# Reshaping a minibinder for a DUF3168 protein

The target is a DUF3168 domain-containing protein: MAVEDDIRRVAAPFVDDRVFPDEAPADTPLPYVTYQQIGGRPFTFLDGLPDKRNGRFQFNLWAETRDEASGLMRALADALELDAVLQATPLGELAGRSEPITKLRGAQQDFSIWFAR

Its binding site spans strands, loops and a short helical stretch, mixing aromatic and polar side chains.

The starting binder has 94 residues: REYRFKVGGGEEMDAAEFLAYLLEALEAKEEAGEASAEDKREFFKAMNKLIDALYRLEDGEDIEEAEEDMKEKFEEMSEVAEEVLGLELEIEEQ

Co-folded model of the target and the binder:
């Protein structure tokens, strides 16, 4: 949908177009980023807003090293915040991730993002 | 523990009415050519954090911490609203 297209547009340059909702396909080359809307209903008390909704989205970026993952995530976060369409805001701090089975190194950051109803 | 909001000494609003009011005020500034891209970014940064804080307060866990966080985010929103929109905001506990 529209928000997925905008997320892909903003994130693609940092991960060579490897932007996926929820999960990446098996054996996806590094780096790549996944995103998902998390939490319950996004804005039940803002139902009166004209044609927009706000949601909390979790991004996970995976790379060969922790430094690469963190650096790409910080760059992605800057791009999301500057994007006039998404009007995104980082929520909380960037956190390191490790996948114990695959040994992947990742960075996780949540964002407040606006999108059409 | 509900909160009500006022703009410029006007009538009390609930959170949804208040946020909608601020969004409409920003749109008016944009249409008048009086809100830069930076103004919009600062506005949405403050608003998004306040919205997140209001959701945590509605969630009901760690109420004292959530209330203090919400009031902090409201003060930040208040500063931005004055600077960007020329509006004075008030918050009142019911």
């Amino acid at each position: 949908m529209a928000v997925e297209d905008d997320i892909r547009r903003v994130a693609a340059p940092f991960v060579d177009d490897r932007v996926f909702p929820d999960e990446a396909p098996a054996d996806t080359p590094l780096p790549y980023v996944t995103y998902q809307q998390i939490g319950g209903r996004p804005f039940t008390f803002l139902d009166g807003l004209p044609d927009k909704r706000n949601g909390r989205f979790q991004f996970n970026l995976w790379a060969e090293t922790r430094d690469e993952a963190s650096g790409l995530m910080r760059a992605l976060a800057d791009a999301l915040e500057l994007d006039a369409v998404l009007q995104a805001t980082p929520l909380g701090e960037l956190a390191g991730r490790s996948e114990p089975i695959t040994k992947l190194r990742g960075a996780q950051q949540d964002f407040s993002i606006w999108f059409a109803r | 523990r509900e909160y009500r909001f006022k703009v410029g000494g006007g009538e009390e609003m609930d959170a949804a009415e208040f946020l909608a009011y601020l969004l409409e005020a920003l749109e008016a500034k944009e249409e008048a050519g009086e809100a830069s891209a930076e103004d919009k970014r600062e506005f949405f940064k403050a608003m998004n954090k306040l919205i997140d804080a209001l959701y945590r307060l509605e969630d009901g866990e760690d109420i004292e911490e959530a209330e203090e966080d919400m009031k902090e985010k409201f003060e930040e929103m208040s500063e931005v609203a004055e600077e960007v929109l020329g509006l004075e905001l008030e918050i009142e506990e019911q």

Its first two helices face target residues including Phe45, Thr89 and Trp114. Nothing here is measured; every structure and outcome is a model's prediction. Each candidate makes swaps in the working design, the best binder so far.

## Candidate 1

Q: Is the variant with asparagine 48 to isoleucine and glutamate 58 to lysine predicted to be better, worse or tied?

A: Worse, with no reliable pose. In the second helix, Asn48 hydrogen-bonds to target Thr89, Trp114 and the Gln87 backbone, which isoleucine's side chain cannot do. Binder Glu58 only grazes the target, so losing asparagine seems the likelier cause.

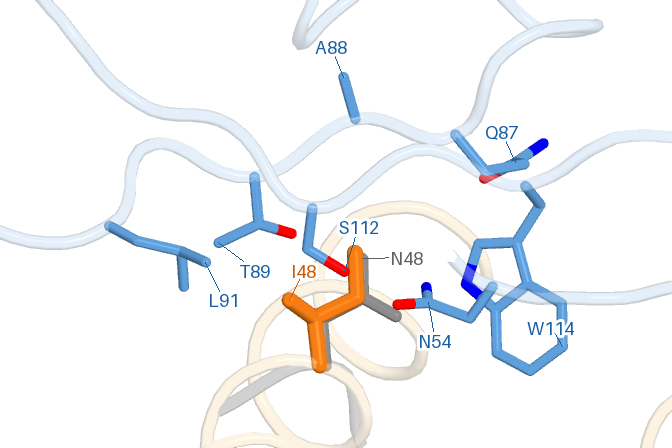
Asparagine 48 (gray) to isoleucine (orange), overlaid on the earlier pose, with target residues including Gln87, Thr89 and Trp114 in blue. Throughout, dashed lines are the polar contacts of just the one model drawn; the text counts only contacts that most of the models share.

## Candidate 2

Q: Do phenylalanine 44 to asparagine and aspartate 59 to isoleucine push predicted affinity up or down?

A: Down, and the binder's placement becomes uncertain. Second-helix Phe44 rests against target Gln87 and Trp114, while binder Asp59 has no steady contact. A small amide probably cannot replace the ring's packing.

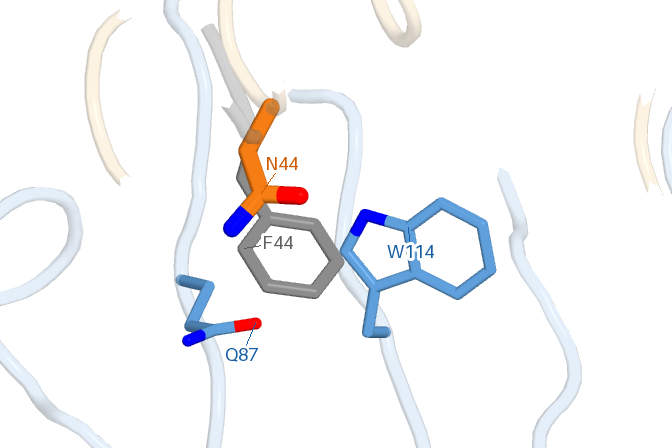
Phenylalanine 44 to asparagine, beside target Gln87 and Trp114.

## Candidate 3

Q: What do lysine 45 to arginine and aspartate 59 to isoleucine do to predicted affinity?

A: They raise it, and both are kept. Second-helix Lys45 only brushes target Glu81 and Thr89, whereas arginine forms a salt bridge with Glu81, perhaps through its longer reach. Binder Ile59 has no steady contact here, but neighbouring Glu58 gains a hydrogen bond to target Thr44. Either swap could contribute.

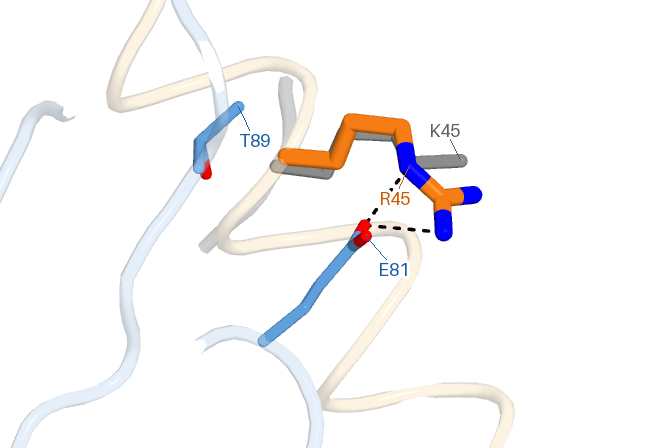
Lysine 45 to arginine, beside target Glu81 and Thr89.

## Candidate 4

Q: Do leucine 19 to glutamine and phenylalanine 44 to arginine make predicted binding weaker?

A: Yes, far weaker, with no dependable pose. First-helix Leu19 lies against target Phe45, and binder Phe44 against target Gln87 and Trp114. Both swaps put polar groups where hydrophobic packing probably matters.

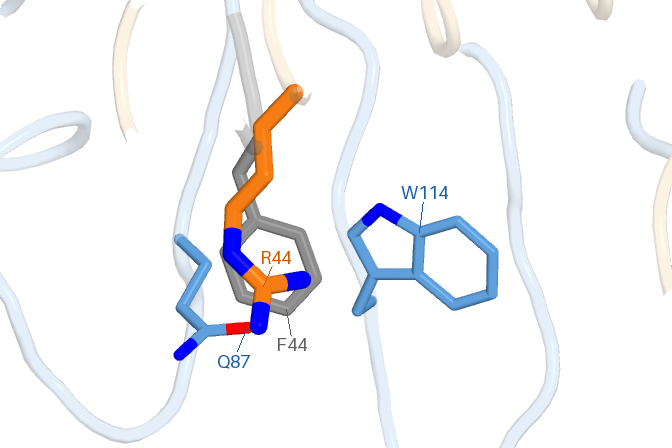
Phenylalanine 44 to arginine, beside target Gln87 and Trp114.

## Candidate 5

Q: With leucine 23 to glutamate and leucine 89 to phenylalanine, how is the binder expected to fare?

A: Worse than the working design. First-helix Leu23 contacts target Leu49, whereas glutamate merely skims target Lys52, apparently a poor return for a hydrophobic contact. Binder position 89, in a strand, has no steady target contact either way.

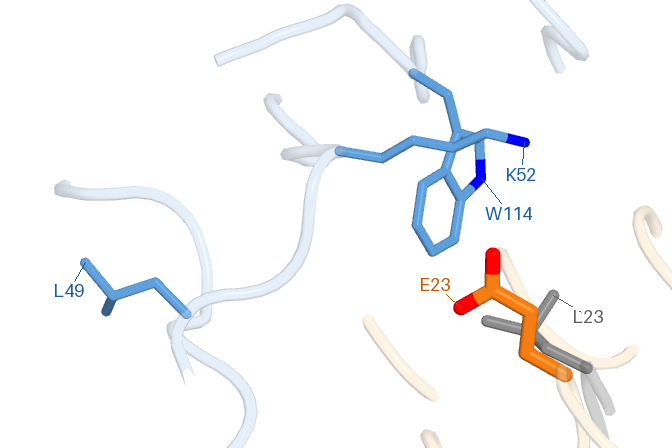
Leucine 23 to glutamate, near target Leu49, Lys52 and Trp114.

## Candidate 6

Q: Do leucine 54 to lysine and tyrosine 55 to isoleucine strengthen the modelled hold on the target?

A: No, it weakens, and the pose is uncertain. Late in the second helix, Leu54 and Tyr55 meet target Phe45 and Phe43, respectively. Adding charge at 54 or a shorter, branched side chain at 55 may disturb that packing.

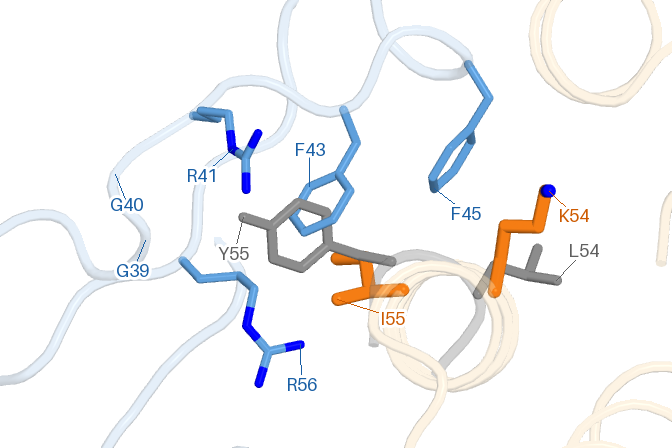
Leucine 54 to lysine and tyrosine 55 to isoleucine, near target Phe43 and Phe45.

## Candidate 7

Q: Better, worse or tied: what is the prediction for lysine 49 to tyrosine with isoleucine 51 to threonine?

A: Far better, and both second-helix swaps are kept. Tyr49 retains lysine's contact with target Thr89 and adds Leu91, a suitable partner for a ring. Binder Thr51 gives up target Phe43, stays against Asn54 and Trp114, and gains a hydrogen bond to Trp114.

Binder Asn48 shifts its bonding from target Trp114 to Ser112, binder Leu19 moves from target Phe45 to Trp114, and binder Tyr55 loses target Phe43. The gain may reflect this whole rearrangement.

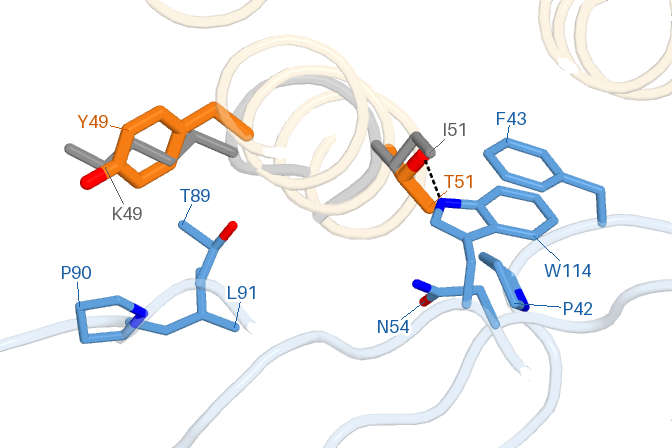
Lysine 49 to tyrosine and isoleucine 51 to threonine, near target Asn54, Thr89, Leu91 and Trp114.

## Candidate 8

Q: Which way do glutamate 42 to alanine and threonine 51 to valine move computed affinity?

A: Sharply down. Valine matches threonine's size but lacks its hydroxyl, losing the hydrogen bond to target Trp114 while adding contact with Phe45. Binder Asn48 trades a bond to target Ser112 for one to Trp114, which binder Leu19 no longer touches. Binder position 42 has no steady contact either way, so suspicion falls on the missing hydroxyl.

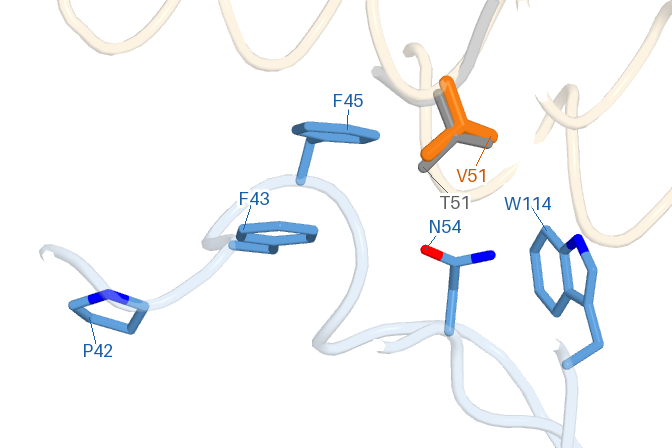
Threonine 51 to valine, near target Phe45, Asn54 and Trp114.

## Candidate 9

Q: What happens to predicted affinity with alanine 46 to serine and tyrosine 55 to lysine?

A: It rises, and both are kept. Binder Tyr55 leans on target Arg41 and Pro42; lysine instead lies along Phe43 and Phe45 and hydrogen-bonds to Asn54. Its hydrocarbon stem and polar tip seem suited to this mixed surface. Binder position 46 has no steady contact before or after.

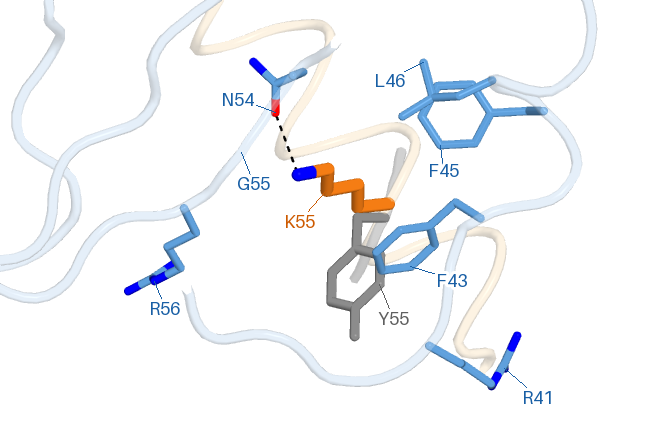
Tyrosine 55 to lysine, near target Phe43, Phe45 and Asn54.

## Candidate 10

Q: Do leucine 19 to tyrosine and lysine 55 to arginine weaken predicted binding?

A: Yes, greatly. Binder Tyr19 keeps target Trp114 but loses Phe45. Binder Arg55 keeps the bond to target Asn54 but loses Phe43 and Phe45. The bulkier side chains may fit these phenylalanines poorly.

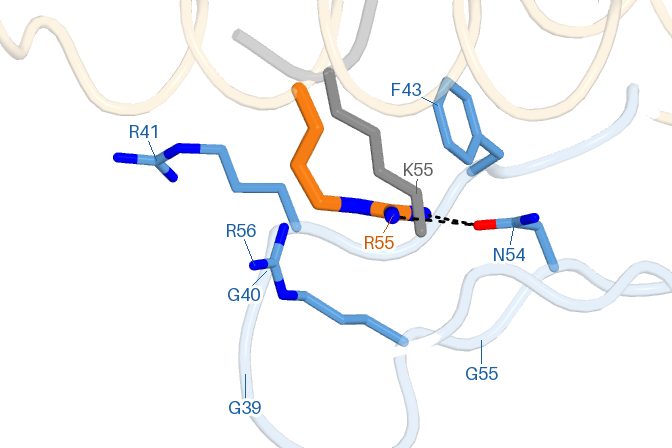
Lysine 55 to arginine, near target Phe43 and Asn54.

## Candidate 11

Q: How does arginine 41 to asparagine with asparagine 48 to phenylalanine fare against the working design?

A: Far worse in the prediction, with no trustworthy pose. Binder Asn48 hydrogen-bonds to target Asn54, Thr89, Ser112 and nearby backbone, a network that a bulky nonpolar ring cannot reproduce. Shortening binder Arg41, which touches target Leu82, may also hurt.

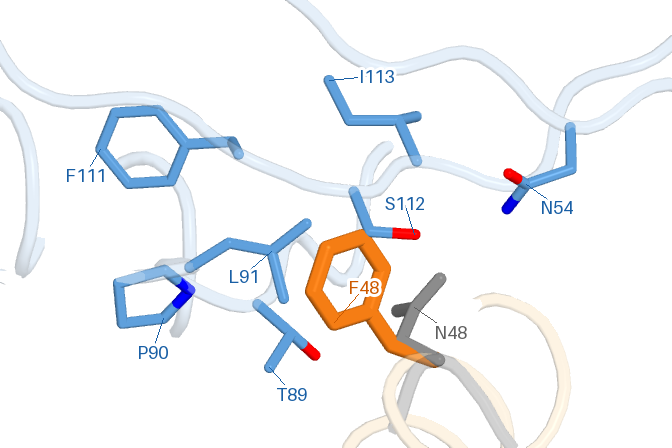
Asparagine 48 to phenylalanine, overlaid on the earlier pose near target Asn54, Thr89 and Ser112.

## Candidate 12

Q: Do asparagine 48 to leucine and threonine 51 to methionine strengthen modelled binding?

A: No, it becomes far weaker, with no convincing placement. Leucine is near asparagine's size but cannot hydrogen-bond to target Asn54, Thr89 or Ser112, and methionine lacks the hydroxyl that engages target Trp114. Lost polar contacts are the likely cause.

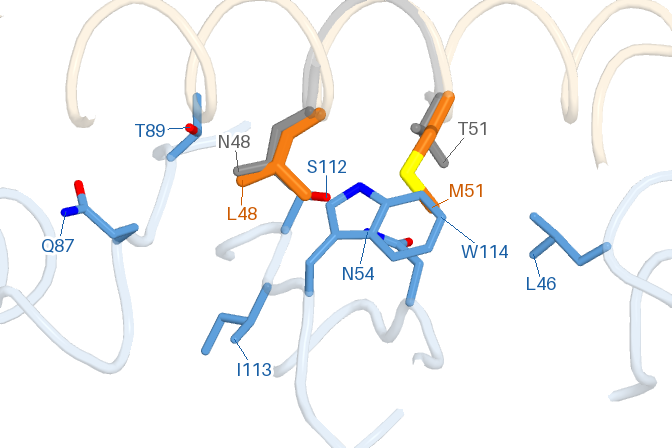
Asparagine 48 to leucine and threonine 51 to methionine, overlaid on the earlier pose near target Asn54, Ser112 and Trp114.

## Candidate 13

Q: Would you tag asparagine 48 to threonine with tyrosine 49 to threonine as better, worse or tied?

A: Far worse, as predicted here without a settled pose. Although polar, threonine may be too short to rebuild binder Asn48's network. It also offers less surface than binder Tyr49 for target Thr89 and Leu91.

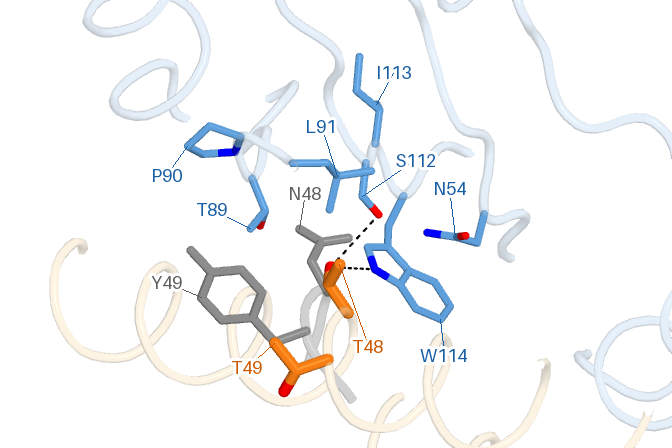
Asparagine 48 and tyrosine 49 each to threonine, near target Thr89, Leu91 and Ser112.

## Candidate 14

Q: Do threonine 51 to valine and lysine 55 to serine send expected affinity up or down?

A: Far down. Both positions keep their packing partners, but their hydrogen bonds to target Trp114 and Asn54 disappear. Among other shifts, binder Asn48 trades target Asn54 for Trp114, and binder Leu19 and Leu23 lose contacts. Packing alone seems insufficient here, though valine is never tested by itself.

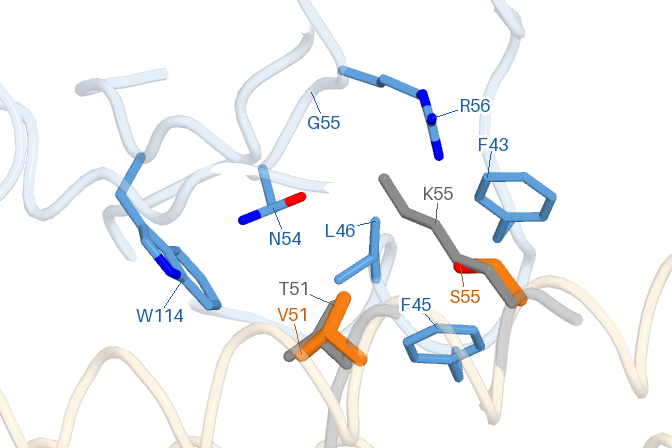
Threonine 51 to valine and lysine 55 to serine, near target Phe45, Asn54 and Trp114.

## Candidate 15

Q: What do lysine 40 to tyrosine and phenylalanine 44 to asparagine do to computed affinity?

A: They reduce it greatly, leaving the pose in doubt. Binder Lys40 hardly reaches target Gln87, so losing the ring against target Gln87 and Trp114 probably matters more, consistent with candidate 2.

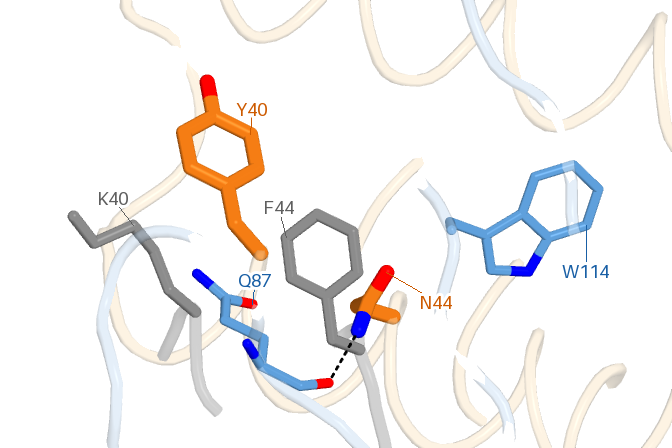
Lysine 40 to tyrosine and phenylalanine 44 to asparagine, beside target Gln87 and Trp114.

## Candidate 16

Q: Do glutamate 27 to lysine and lysine 40 to histidine make predicted binding weaker?

A: Yes, weaker. First-helix Glu27 only grazes target Lys52, while its replacement forms a salt bridge with target Asp51. Binder His40 turns a glancing contact with target Gln87 into packing and a hydrogen bond. These added contacts do not explain the decline.

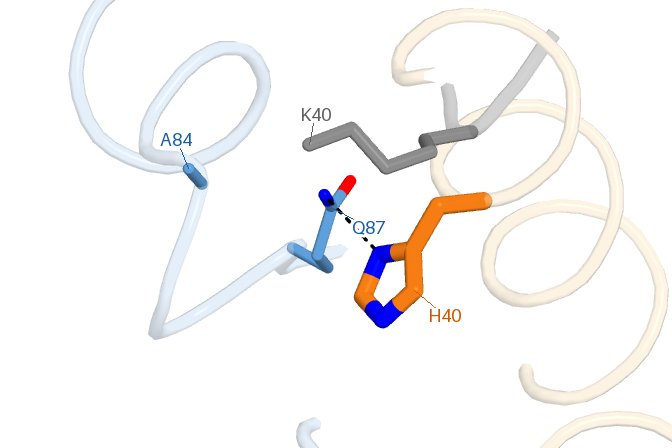
Lysine 40 to histidine, beside target Ala84 and Gln87.

## What this target wants

Candidate 9, which also carries the swaps of candidates 3 and 7, is the best overall: REYRFKVGGGEEMDAAEFLAYLLEALEAKEEAGEASAEDKREFFRSMNYLTDALKRLEIGEDIEEAEEDMKEKFEEMSEVAEEVLGLELEIEEQ

It is predicted to bind far better than the starting design, with a confidently modelled interface.

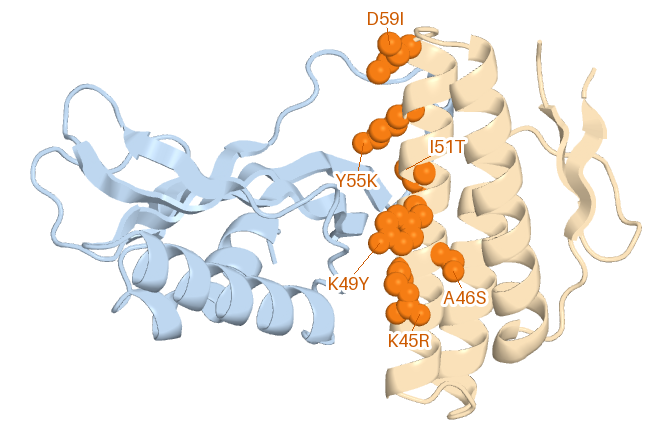
The final complex, with the target pale blue, the binder pale orange and side chains that differ from the start as orange spheres.

The predictions favor a polar centre on the binder's second helix: asparagine at 48 for target Asn54, Thr89 and Ser112, and threonine at 51 for target Trp114. At binder position 55, lysine combines a bond to target Asn54 with packing along Phe43 and Phe45.

Around that centre, they favor hydrophobic cover. Binder Phe44 and leucines 19, 23 and 54 together cover target Trp114 and Phe45, while binder Tyr49 reaches target Leu91. Binder Arg45 and Asp52 supply opposite charges for target Glu81 and Arg56.

Because the swaps come in pairs, individual roles remain inferences. Still, the predictions argue against replacing Asn48, removing the hydroxyl at 51, or putting polar side chains at binder positions 19, 23, 44 and 54.